Designing a minibinder against a Halomonas transporter

A methionine on one strand of this Halomonas transporter does double duty at the binding site: its backbone pairs with a strand of the starting minibinder, and the same residue packs against the binder's first helix.

The target sequence, possibly one domain of the protein: MLLATLVGSVLPLSAQAAELEVSDARVRVLPGDTPAAGYFQLDNNGARAVVLVGADSQAFGRVELHRSMSHEGMASMQAVDQIEVAAGGSIEFAPQGYHLMLMQPAGDIAVGDPVEITLRFEQRESLSVEFEAVPPTYL

The 88-residue starting binder: SEIEEIVKVGDVSLFAEREGDEITGIVKYPPNYKDEELAKRIHELTEQLFFVGYLFALNYDKFSEEKRKKVKERLRKIAERLAKLQKQ

Here is the predicted structure of the unmutated complex.
Amino acid sequence: MLLATLVGSVLPLSAQAAELEVSDARVRVLPGDTPAAGYFQLDNNGARAVVLVGADSQAFGRVELHRSMSHEGMASMQAVDQIEVAAGGSIEFAPQGYHLMLMQPAGDIAVGDPVEITLRFEQRESLSVEFEAVPPTYL
Amino acid sequence: SEIEEIVKVGDVSLFAEREGDEITGIVKYPPNYKDEELAKRIHELTEQLFFVGYLFALNYDKFSEEKRKKVKERLRKIAERLAKLQKQ
Repeated sequence: MLLATLVGSVLPLSAQAAELEVSDARVRVLPGDTPAAGYFQLDNNGARAVVLVGADSQAFGRVELHRSMSHEGMASMQAVDQIEVAAGGSIEFAPQGYHLMLMQPAGDIAVGDPVEITLRFEQRESLSVEFEAVPPTYL
Repeated sequence: SEIEEIVKVGDVSLFAEREGDEITGIVKYPPNYKDEELAKRIHELTEQLFFVGYLFALNYDKFSEEKRKKVKERLRKIAERLAKLQKQ
């Protein structure tokens, strides 16, 4: 059994814990009372679609999923209720696209601070992710 | 749906559109992509305008008149900076 030797005692394959992978998780902090933006990539390596329905953090009193779109000198932004990520697919939260809108900060957040955000999914276990606080000009 | 103009400075406008409990922020601006650094600055200011605009619309009824005035002035200043970049 190759996988039993791979690194650890926890085996693998109910090793469904790696089914969802988050990378490049950062919180872009803005001055004053301006909401912060959360960005990340989520890869669904599983055989079934997953549905992201929200997020929570002890660092913020209110978190919403938002989508920005732009077309011909007009840009819009609104909350979305859920985002489906197909089996074998991925979704990127990035500027001018999807983002976490992070409101009502519980305290000051400095660049470089870790920020824990828990992603909630429909009919499956939540995923806690450590985001890094970055300055407003970071992409 | 109901659409309200929150701020207008030159060719830059911010609107909030309300439909039931849903709020859509809308920014109209002339595109300017002369170089990558300018484009980054435009996107940053547009994002600030969206985020502060959304905060304003979401909390309008909760804000005092003094707070509404202060946030609206902040929105106007962001729009002014964006409008100035459009002239470059």

All structures and outcomes here are predictions, with no measured affinities behind them.

That methionine is target M77. The binder's third strand and the following loop run along target G73 to Q78, helix 1 lies across target P35, A37, M101 and M103, and helix 2 reaches target D33 and T34. Each mutant is made from the incumbent, the best design so far, and compared with it. Its replacements carry forward only if it ranks higher. Residues belong to the binder unless marked as the target's.

We begin with F51Y and L55I in helix 1. F51 sits against target P35, A37, M77, H99 and M101, and L55 against target D33 and P35. The mutant ranks lower. Y51 keeps the same neighbors, while I55 trades target D33 for M103. Burying a hydroxyl in a mostly nonpolar patch may be costly, though either replacement could be responsible.

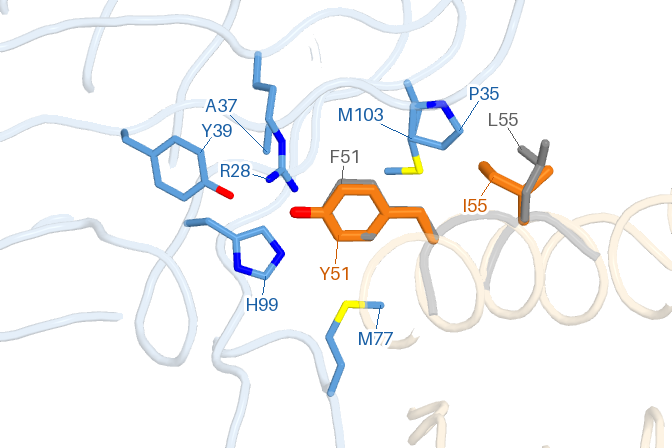
F51Y and L55I, with old side chains gray, new ones orange, and target residues including P35, M77 and M103 blue. The close-ups each come from a single predicted structure, whose polar contacts are dashed; some don't hold up in repeat predictions, and the text doesn't count them.

Next come K40R and E47R, also in helix 1. K40 touches target L139, while E47 forms a salt bridge with target R28 and a hydrogen bond to target Y39. The predicted effect is neutral. R40 has no stable partner, and R47 and K62 lie near like charges, target R28 and R62 respectively. However, E44 now bridges to target R28, which may compensate.

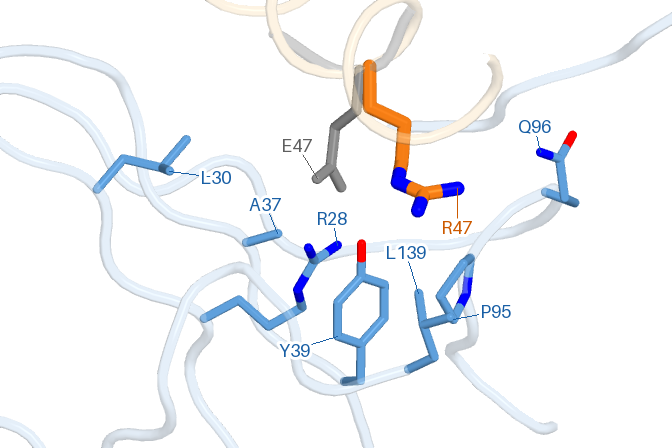
E47R beside target R28, Y39 and Q96.

K28S shortens a strand residue resting on target M74, and E47I removes the acid paired with target R28. This mutant ranks far lower, and the binder cannot be placed reliably. Lost packing and a lost charge pair are plausible causes, but there are no trustworthy contacts to check.

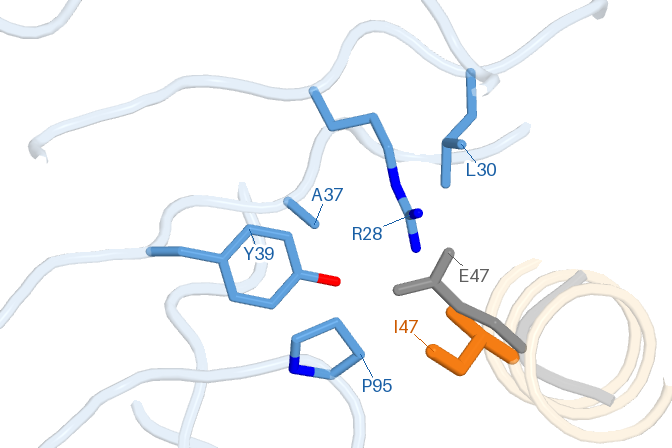
E47I with target R28, A37 and Y39.

V27E alters a strand residue whose backbone bonds to target A75, while F50H alters the helix 1 ring covering target A75, S76 and M77. The predicted effect is strongly negative, with no dependable binding arrangement. Both add polarity where strand and helix meet the target, a seam that probably needs nonpolar side chains.

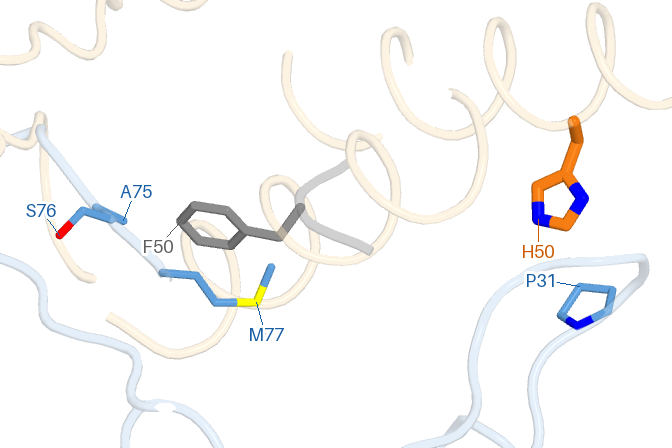
F50H laid onto the incumbent's pose, near target A75, S76 and M77.

I23L, at a strand position grazing target M77, Q78 and A79, comes with F51N in the patch around target P35. The pair ranks lower. L23 remains marginal, and N51 retains only target P35 and M101. A small amide likely leaves much of the phenyl ring's space unfilled.

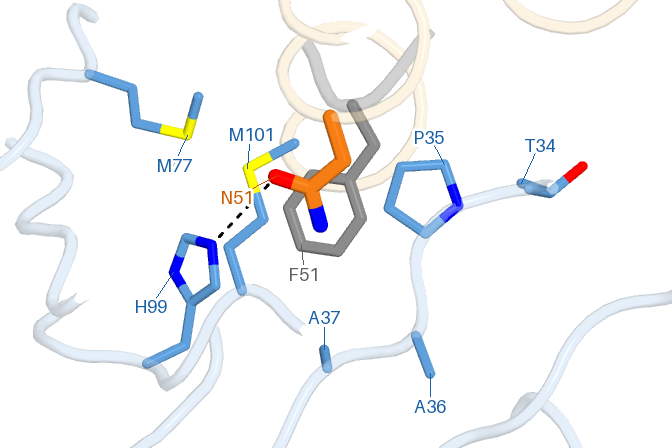
F51N among target P35, A37, H99 and M101.

I23E and I26E put acids on the third strand, where I23 only brushes the target and I26 leans on target M74. The result ranks far below the incumbent and has no convincing docked position. Isoleucine favors strands and packs well, so the glutamates may disturb the binder's own sheet as well as the interface.

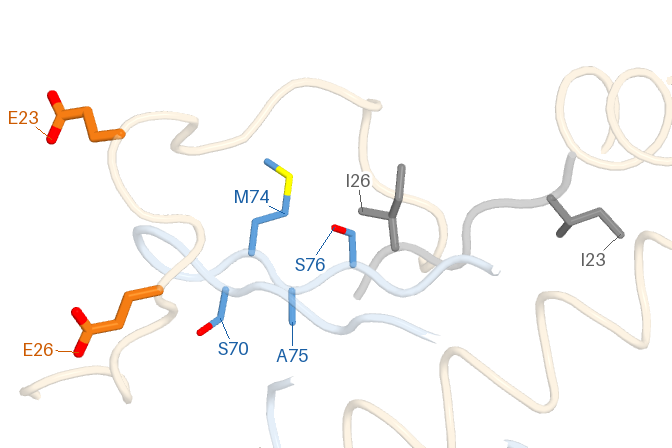
I23E and I26E overlaid on the incumbent's pose, with target M74, A75 and S76.

K40F and E47M make two helix positions hydrophobic, one facing target L139 and the other target R28 and Y39. The predicted effect is negative. F40 lies against target T137 and L139, but M47 merely skims target S68. No substitute salt bridge appears, unlike with E47R, suggesting that target R28 needs an acidic partner from somewhere.

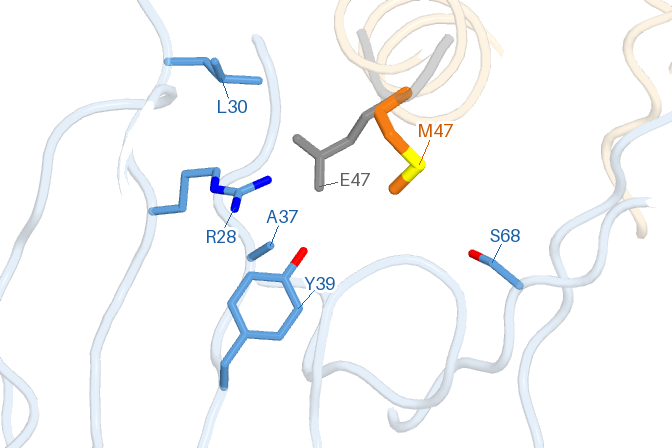
E47M near target R28, Y39 and S68.

L55Y enlarges the residue over target D33 and P35, and K69E reverses a helix 2 charge with no regular target partner. The ranking is essentially unchanged. Y55 keeps target P35 and hydrogen-bonds to target D33, while E69 stays unengaged. R41 also meets target Y138, and E44 target R28 and T137. Extra contacts evidently need not improve a design.

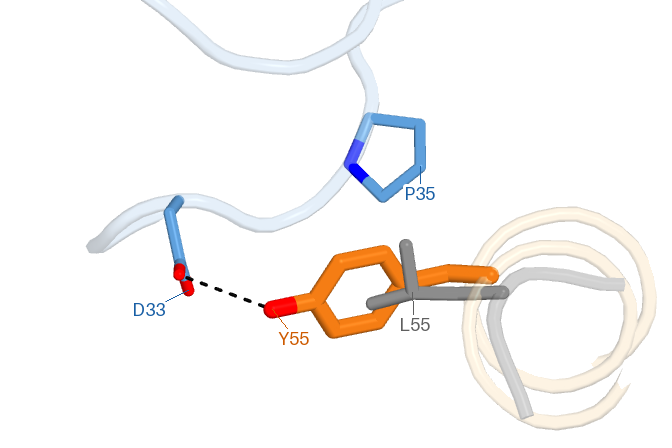
L55Y beside target D33 and P35.

F51I replaces the ring over target P35 and M77, and R74T shortens the helix 2 residue hydrogen-bonded to target T34. This mutant ranks lower. I51 misses target M77, T74 falls out of contact, and L58 loses target R62. Shorter reach at either position may outweigh the new packing of E44 and L45 around target P95, T137 and Y138.

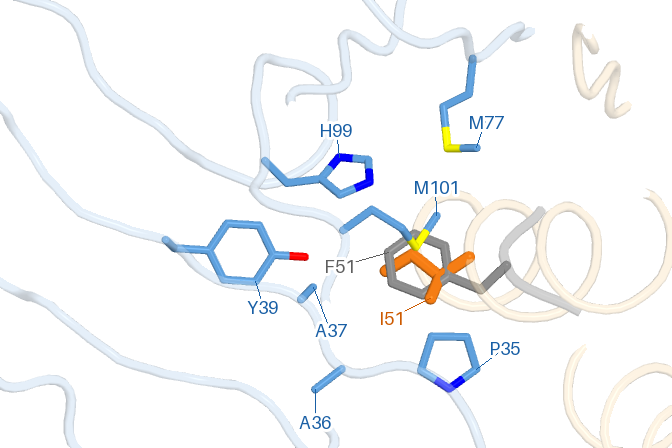
F51I among target P35, M77, H99 and M101.

Y54R is paired with K70E. In helix 1, Y54 hydrogen-bonds to target E64 and contacts target H66, M77, M101 and M103; K70, in helix 2, has no lasting contact. The predicted effect is positive, and both replacements enter the incumbent. R54 forms a salt bridge with target E64 and a hydrogen bond to target H66, while R74 gains a bridge to target D33. These may outweigh the nearby like charge of target R62, although E70, still out of contact, could contribute indirectly.

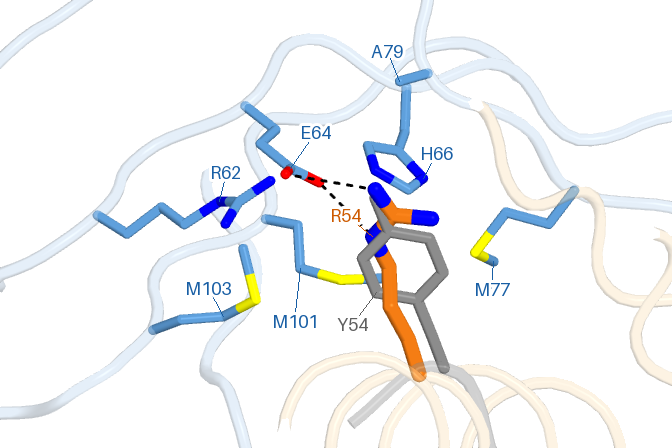
Y54R with target R62, E64, H66 and M101.

Y29N changes the loop residue that bonds to the backbone of target G73 and covers target M74, while R54A removes the new partner of target E64. The mutant ranks far lower, and its placement is uncertain. Losing large side chains at two separate parts of the interface probably leaves too little support.

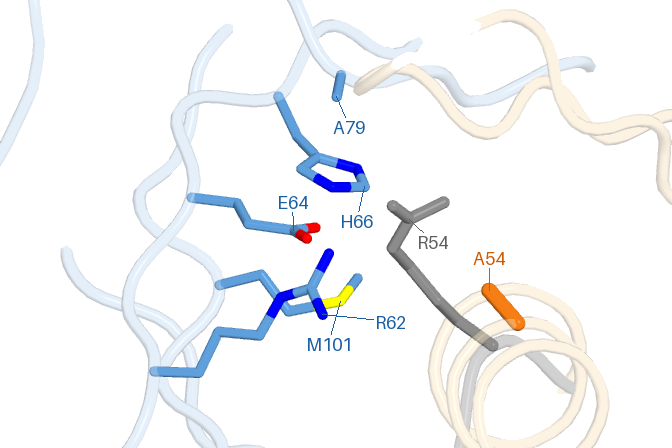
R54A superposed on the incumbent's pose, near target E64, H66 and M101.

G25I adds a side chain where the strand pairs with target M77, and F50L trims the residue over target A75, S76 and M77. This combination ranks higher and becomes the incumbent. Both positions keep their contacts, R54 gains target M77, and F51 loses target A36. Isoleucine may steady the strand while leucine leaves room for it, but their contributions cannot be separated. Unlike the earlier histidine, leucine keeps position 50 nonpolar.

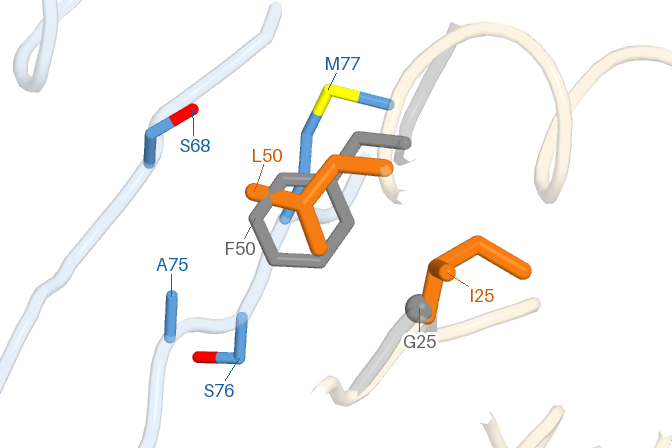
F50L and G25I beside target A75, S76 and M77.

E22L changes a strand residue without a steady target partner, and F51W enlarges the ring on target P35, A37, M77 and H99. The predicted effect is large and negative. L22 reaches target Q78 and W51 adds target A36 and M101, but R74 loses its bridge to target D33. The bulky indole may shift the binder, though the contacts hardly explain so large a drop.

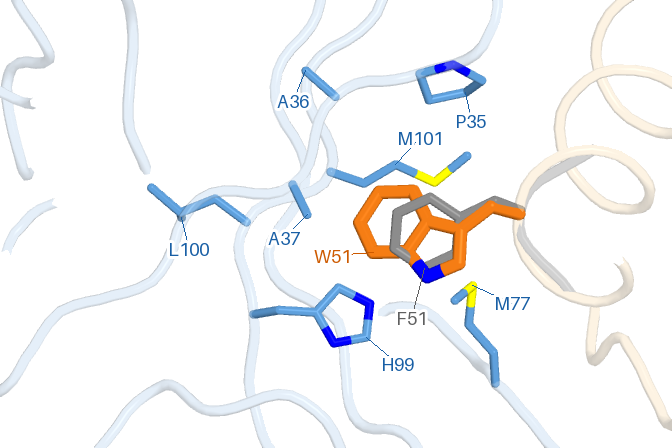
F51W among target P35, A36, H99 and M101.

K62R in helix 1 and Q86L in helix 2 both alter residues lacking persistent target contacts. The mutant ranks about level with the incumbent. The new arginine just brushes target Q104 and L86 stays clear, consistent with both positions being peripheral.

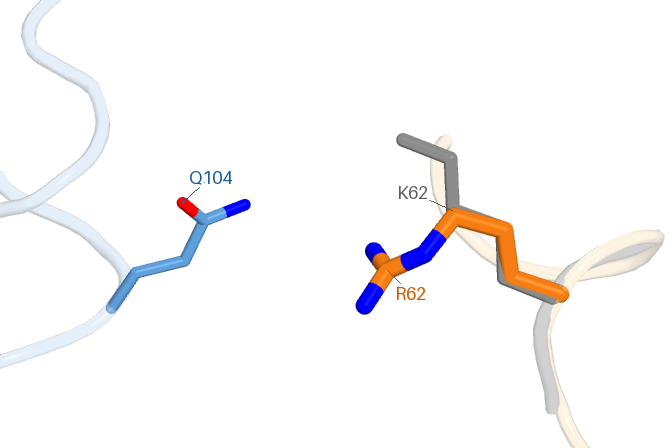
Binder K62R near target Q104.

Y29N returns, now with R74E. Y29 lies on target G73 and M74, and R74 engages target D33 and T34. Here the predicted effect is negative. N29 preserves the backbone bond but loses the packing, P31 leaves target G73, and E74 scarcely reaches target T34. Reduced loop packing and an acid near target D33 could both hurt.

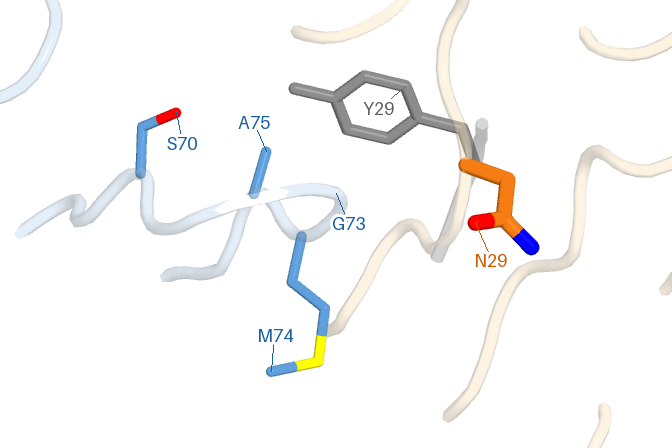
Y29N beside target G73 and M74.

Y29I tries a branched side chain over target G73 and M74, while K67E reverses a helix 2 charge paired with target D33. The mutant ranks lower. I29 keeps only the backbone bond, and E67 loses contact. Hydrophobicity alone seems not to reproduce the tyrosine's packing, although the broken salt bridge could also explain the result.

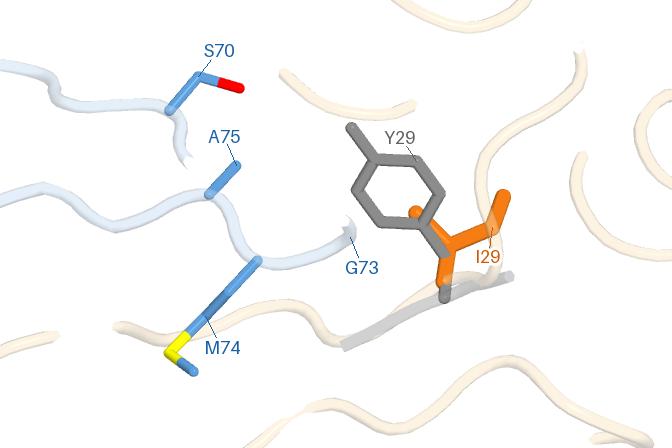
Y29I with target S70, G73 and M74.

L38M changes a helix 1 residue outside the interface, and R54Y restores tyrosine where arginine bridges to target E64 and touches target H66, M77 and M101. The predicted effect is positive, so both are kept. M38 makes no steady contact. Y54 hydrogen-bonds to target E64, regains target M103 and removes the like charge beside target R62. The opposite swap also ranked higher earlier, so the intervening I25 and L50 may have changed the preference, or the accompanying replacements may matter.

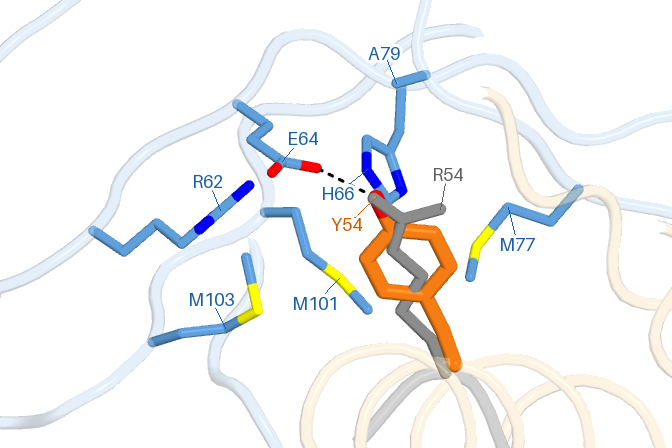
R54Y among target R62, E64, H66 and M103.

H43G removes a helix 1 side chain hydrogen-bonded to target Q96, and V52I extends one that grazes target T34. The ranking hardly moves, and the incumbent stays. G43 barely reaches target Q96, while I52 settles against target T34. Either the histidine contributes little or the two changes offset each other.

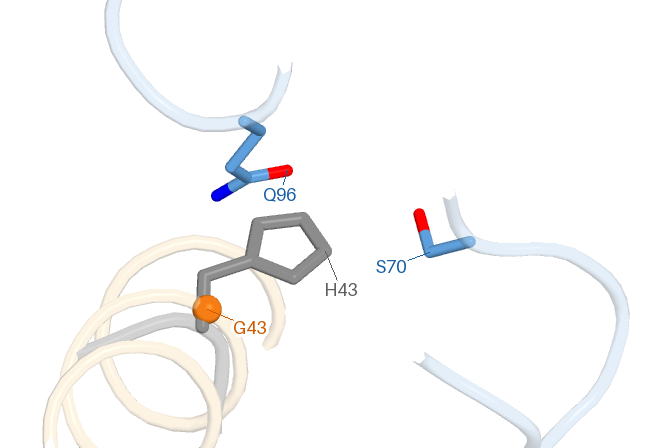
H43G near target S70 and Q96.

The best design overall is the incumbent produced by L38M and R54Y. It differs from the start by G25I, L38M, F50L and K70E, ranks far higher, and has a confidently predicted interface.

Its sequence: SEIEEIVKVGDVSLFAEREGDEITIIVKYPPNYKDEEMAKRIHELTEQLLFVGYLFALNYDKFSEEKRKEVKERLRKIAERLAKLQKQ

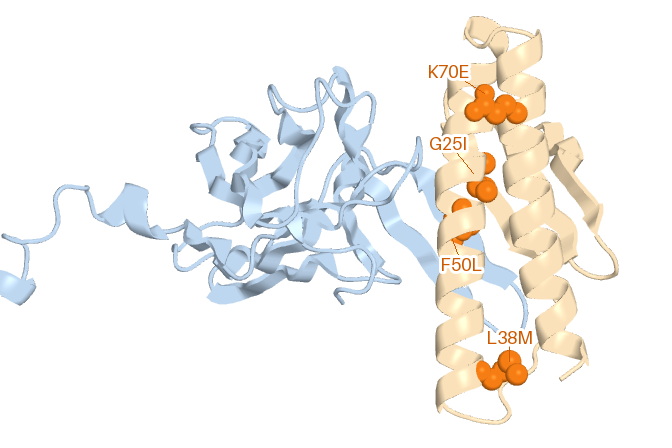
The final complex, with the target pale blue, the binder pale orange, and side chains that differ from the start as orange spheres.

So what does this target want? The predictions favor backbone pairing from binder positions 25, 27 and 29 to target M77, A75 and G73, supported by nonpolar side chains: isoleucine or valine at 25 to 27, leucine at 50, and a tyrosine ring at 29. On helix 1, they favor phenylalanine at 51, since every mutant with a smaller, larger or more polar residue there ranks lower, albeit always with a second replacement. Position 54 should both pack and offer a polar group to target E64. Arginine can do that, and tyrosine does it in the best design, with L55 and L58 extending the packing.

Around this core, the predictions favor complementary charges: an acid for target R28, normally E47, and basic residues at 67 and 74 for target D33 and T34. They argue against acids along the pairing face of the strand, polar side chains in the nonpolar seam, and removing a salt bridge without a substitute. Added bulk deserves caution too, because more modelled contacts do not reliably mean stronger predicted binding.